The target is anthranilate synthase.

Target sequence: MRVLVIDNYDSFVYNLYQRLGELGAKPTVVRNDAVTLEDVRRLDPDALVLSPGPGRPENSRDFGVCHDVLREVSPGVPTLGVCLGHQGIGVAFGARVVHARTIRHGKASEIRHDGRTIFEGLPNPLVGGRYHSLAVDAIVATELEVSATAEDGEIMGVRHRRHPIEGLQFHPESILTPDGPAILRNFLGGVRR

Starting minibinder sequence: GNEIIQVQPYREKKPSGEIVVVIGVVYRDKDGIERMRTWEYKNVNAKQAERLLDKHIKEIEAQ

All structures and outcomes here are computed predictions, and none has been checked by experiment.

The first candidate, V25H, changed a valine on the binder's second strand that only grazed the target's Phe12. It was predicted to destabilize the complex severely. His25 engaged Phe12 no better, and elsewhere binder Tyr10 gained target Asn15 while binder Glu50 lost target Leu176. These shifts hardly explain the penalty; perhaps the binder's sheet needed the branched, nonpolar valine.

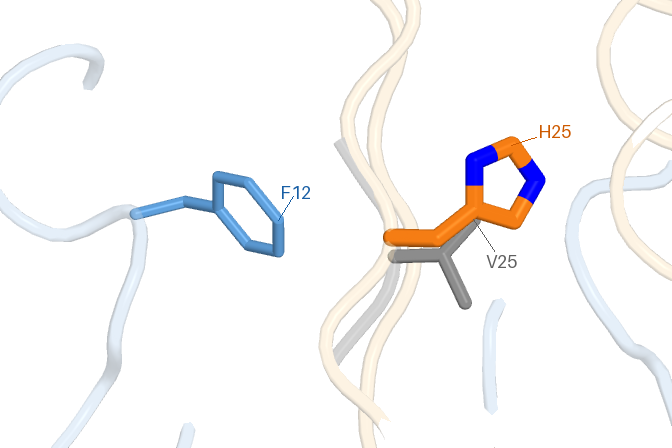
V25H beside target Phe12, with the old side chain in gray, the new one in orange and the target in blue. Each close-up shows one of several predicted models, with close polar atoms joined by dashes; the discussion ignores those that don't recur across predictions.

P9L/A49L replaced a first-strand proline resting against target Tyr131, Ile175 and Leu176, and a helix alanine that brushed Ile175. The predicted destabilization was large. Leu9 touched Leu176 and made backbone hydrogen bonds to Tyr131 and Ile175, while Leu49 stayed marginal. Added bulk at either site may have outweighed those bonds.

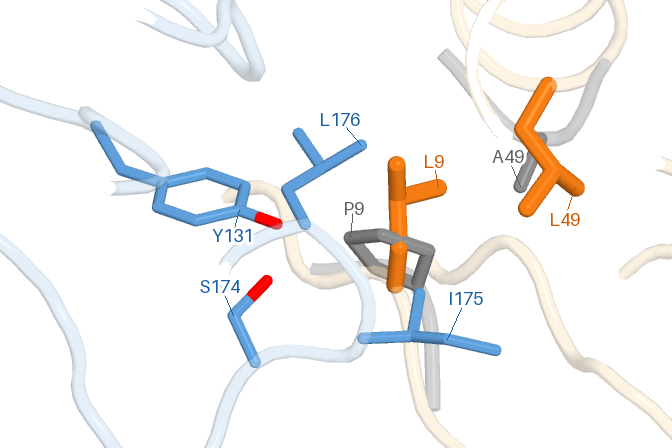
P9L/A49L with target Tyr131, Ser174, Ile175 and Leu176.

E50M altered a helix glutamate that lay against target Lys107 and Leu176 and hydrogen-bonded to the backbone of Ala108. This was predicted to destabilize the complex. Met50 kept only Leu176, suggesting that nonpolar contact alone could not replace the glutamate's polar interactions.

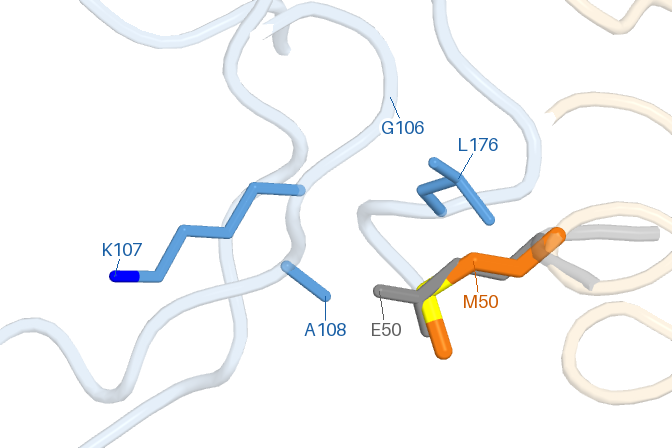
E50M with target Gly106, Lys107, Ala108 and Leu176.

R11K/E50S changed the same glutamate along with first-strand Arg11, which touched target Ile175. The modelled complex was less stable than the starting one. Lys11 retained Ile175, while Ser50 kept Leu176 and bonded to the backbone of target Gly106. Losing Lys107 and Ala108 may again have mattered, though the two substitutions were not separated.

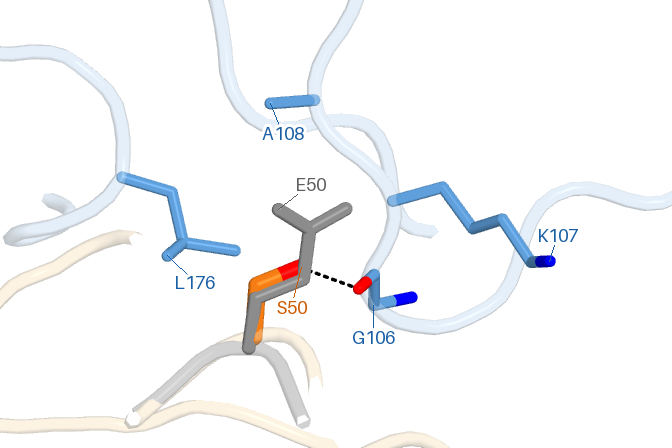
E50S with target Gly106, Lys107, Ala108 and Leu176.

In Q6I, the substitution fell on a first-strand glutamine that hydrogen-bonded to target Asp10 and Ser11 and leaned on Asp10 and Phe12. It was predicted to destabilize the complex greatly, and the binder could not be placed reliably. An isoleucine side chain cannot form hydrogen bonds, so a polar anchor was probably lost.

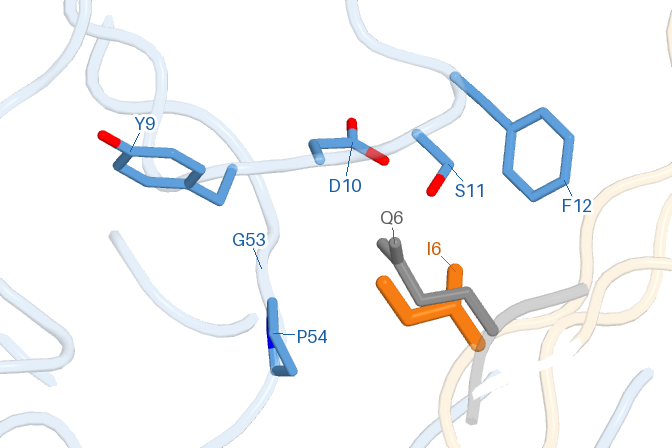
Q6I with the target residues around Asp10, Ser11 and Phe12.

P9W/A49N returned to the proline beside target Tyr131, Ile175 and Leu176 and the alanine at the edge of Ile175. Predicted stability fell sharply. No dependable binding arrangement emerged, so the new contacts are unknown. Tryptophan may have been too large, although Asn49 could share the blame.

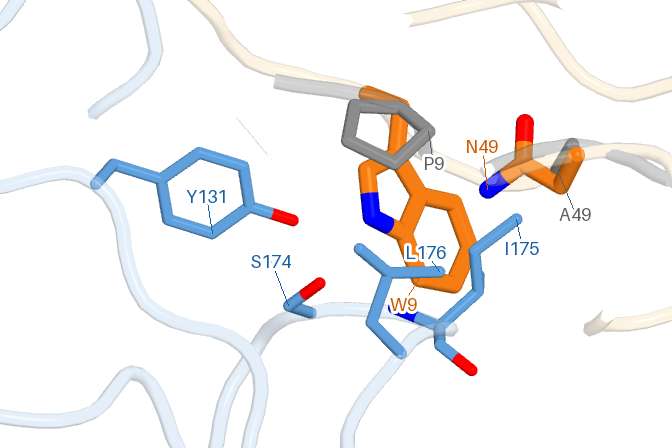
P9W/A49N laid onto the earlier design's pose, near target Tyr131, Ser174, Ile175 and Leu176.

M36N exchanged a third-strand methionine that rested on target Phe12. Predicted stability was essentially unchanged, and the starting design remained the running best. Asn36 had no lasting partner on the target, while binder Val7 picked up target His105. The methionine's contact therefore seemed dispensable.

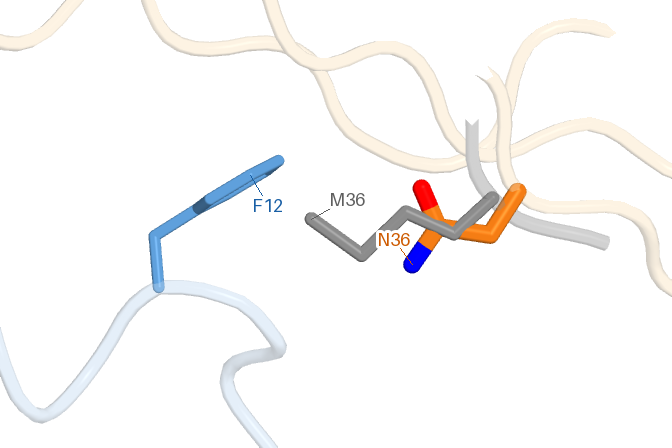
M36N beside target Phe12.

Q8L/E12K changed two first-strand residues: Gln8 touched target Phe12 and hydrogen-bonded to Asn15 and Glu173, whereas binder Glu12 had no consistent contact. The pair was predicted to stabilize the complex and became the running best. Leu8 nestled among target Phe12, Asn15, Tyr131, Glu173 and Ser174. Binder Pro9 also gained a backbone bond to target Ile175, and binder Tyr10 reached Asn15. Leucine probably filled this partly aromatic pocket better, though Lys12, while making no lasting contact, could have contributed indirectly.

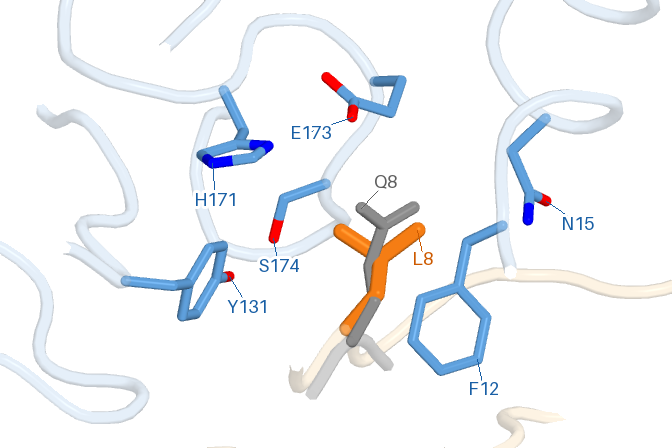
Q8L among target Phe12, Asn15, Tyr131, His171, Glu173 and Ser174.

On that background, L8A/E50M replaced the pocket leucine and the glutamate then contacting target Ala108 and Leu176. This candidate was predicted to destabilize the complex strongly. Ala8 reached only Phe12, and Met50 lay against Ala108 and Leu176 without the hydrogen bond. Since E50M alone had been less damaging, emptying the pocket likely added to the loss.

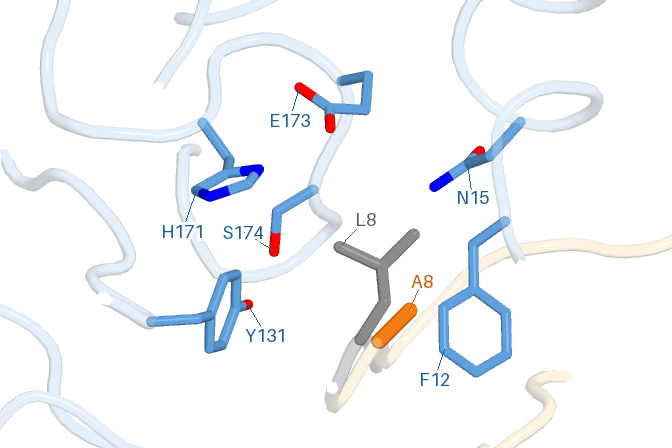
L8A among target Phe12, Asn15, Tyr131, His171, Glu173 and Ser174.

Q6E put an acid in place of the amide bonded to target Asp10 and Ser11. The prediction was a less stable complex. Glu6 preserved the bonds to Ser11 but brought a negative charge close to Asp10. Glutamine can donate a hydrogen bond to aspartate, whereas the similarly shaped glutamate probably repelled it.

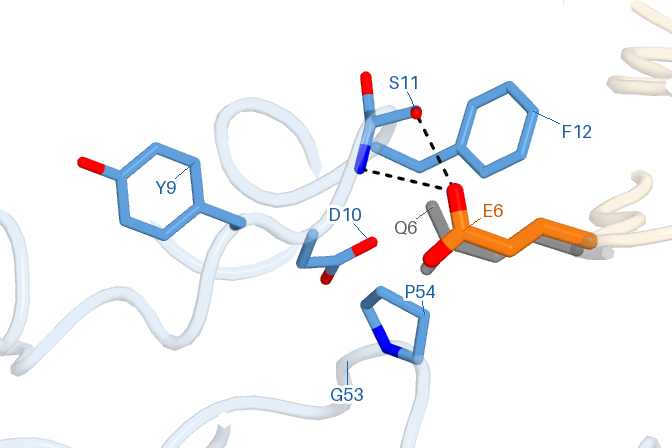
Q6E with the target residues around Asp10, Ser11 and Phe12.

Next came P9A, at the proline that sat against target Tyr131, Ile175 and Leu176 and shared a backbone bond with Ile175. It was predicted to stabilize the complex and was carried forward. Ala9 kept that bond and added others from its backbone to target Tyr131 and Ser174. Binder Leu8 gained target His171, while binder Glu50 lost Leu176. Unlike proline, alanine has a backbone NH, and its small size may have let the strand settle where larger residues fitted poorly.

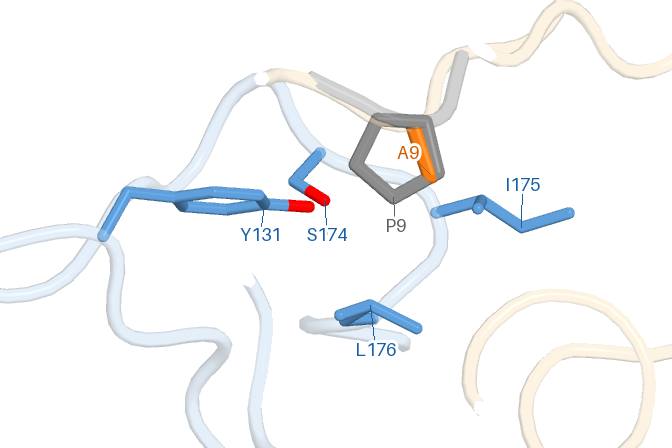
P9A with target Tyr131, Ser174, Ile175 and Leu176.

L8N/A9P swapped out both the leucine between target Phe12 and Tyr131 and the newly hydrogen-bonded alanine. A steep drop in predicted stability followed. Asn8 touched Phe12 and bonded to Asn15 but left the rest of the pocket. Pro9 recovered its earlier packing and forfeited the bonds to Tyr131 and Ser174. The candidate apparently undid both earlier gains.

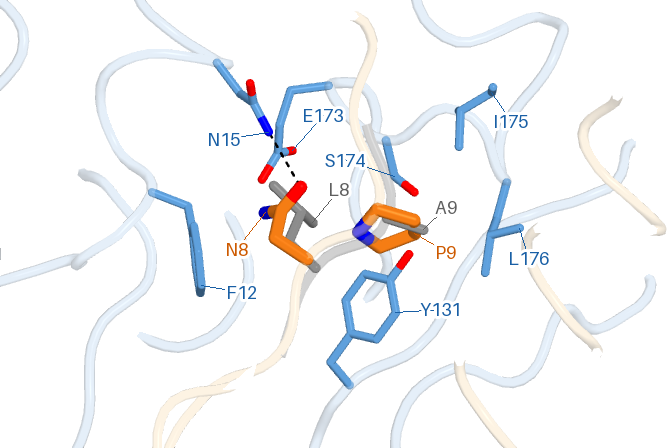
L8N/A9P with target residues including Phe12, Asn15, Tyr131, Ser174 and Ile175.

D54I replaced a helix aspartate that formed a salt bridge with target Lys107. It was predicted neither to stabilize nor to destabilize the complex appreciably, and it was not kept. Ile54 merely skimmed target Gly106. The salt bridge seemed to be worth little, as is common when water competes for the charges.

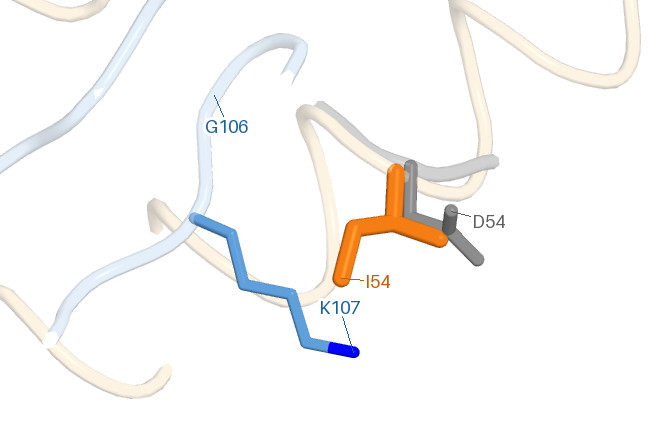
D54I near target Gly106 and Lys107.

I4L changed a first-strand isoleucine that scarcely reached target His105. The substitution was predicted to stabilize the complex and joined the running best. Leu4 now rested against His105, although binder Leu8 lost target Asn15. Leucine branches farther from the backbone than isoleucine, which may have brought more nonpolar surface to the histidine ring.

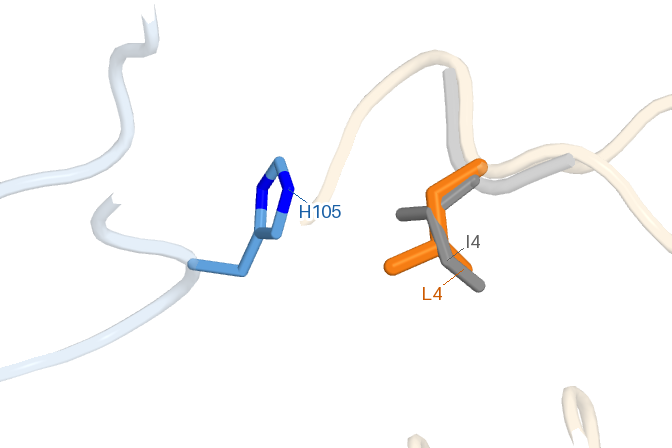
I4L beside target His105.

R11P/V26H altered Arg11, whose backbone by then hydrogen-bonded to target Arg19, and second-strand Val26, which touched target Phe12. Together they were predicted to stabilize the complex, and both were kept. Pro11 retained the bond and lay against Arg19 and Ile175, while His26 touched and hydrogen-bonded to target Ser11. Binder Gln6 added packing against target Ser11 and Gly53, and binder Val7 against His105, though binder Leu8 lost His171 and Glu173. Removing a positive charge near Arg19 or giving Ser11 another partner could each have helped, so neither substitution can take sole credit.

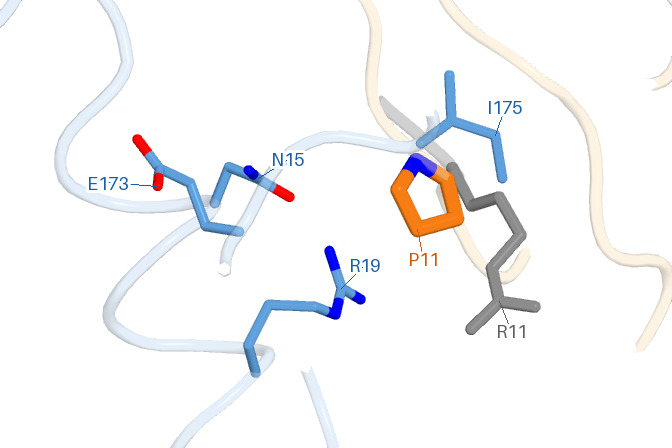
R11P with target Asn15, Arg19, Glu173 and Ile175.

The best design overall carried I4L/Q8L/P9A/R11P/E12K/V26H. Its interface was modelled with confidence, and its complex was predicted to be far more stable than the starting one.

Final sequence: GNELIQVLAYPKKKPSGEIVVVIGVHYRDKDGIERMRTWEYKNVNAKQAERLLDKHIKEIEAQ

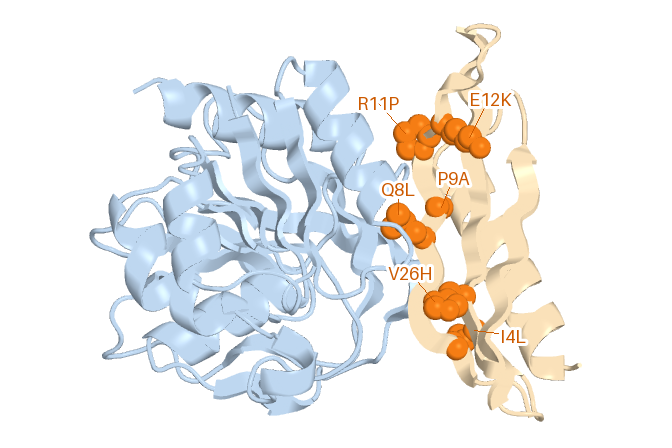
The whole final complex, with the target in pale blue, the binder in pale orange and the side chains that differ from the start as orange spheres.

Against this target, the predictions favor a binder whose first strand carries most of the interface. Position 6 is best served by glutamine, a neutral amide that bonds to target Asp10 and Ser11. Position 8 appears to want a leucine-sized nonpolar group between target Phe12 and Tyr131. Position 9 favors alanine, with its backbone free to bond to target Tyr131, Ser174 and Ile175, and position 4 favors leucine against target His105. Pro11 and His26 are supported as a pair, facing target Arg19 and Ser11 respectively. On the helix, glutamate at position 50 is preferred beside target Lys107 and Ala108, while binder Asp54 and third-strand Met36 each tolerated a replacement.

The predictions argue against isoleucine or a negative charge at binder position 6, histidine at 25 and methionine at 50. Less directly, because the evidence came from paired substitutions, they also disfavor small or polar side chains at 8 and added bulk at 9 and 49.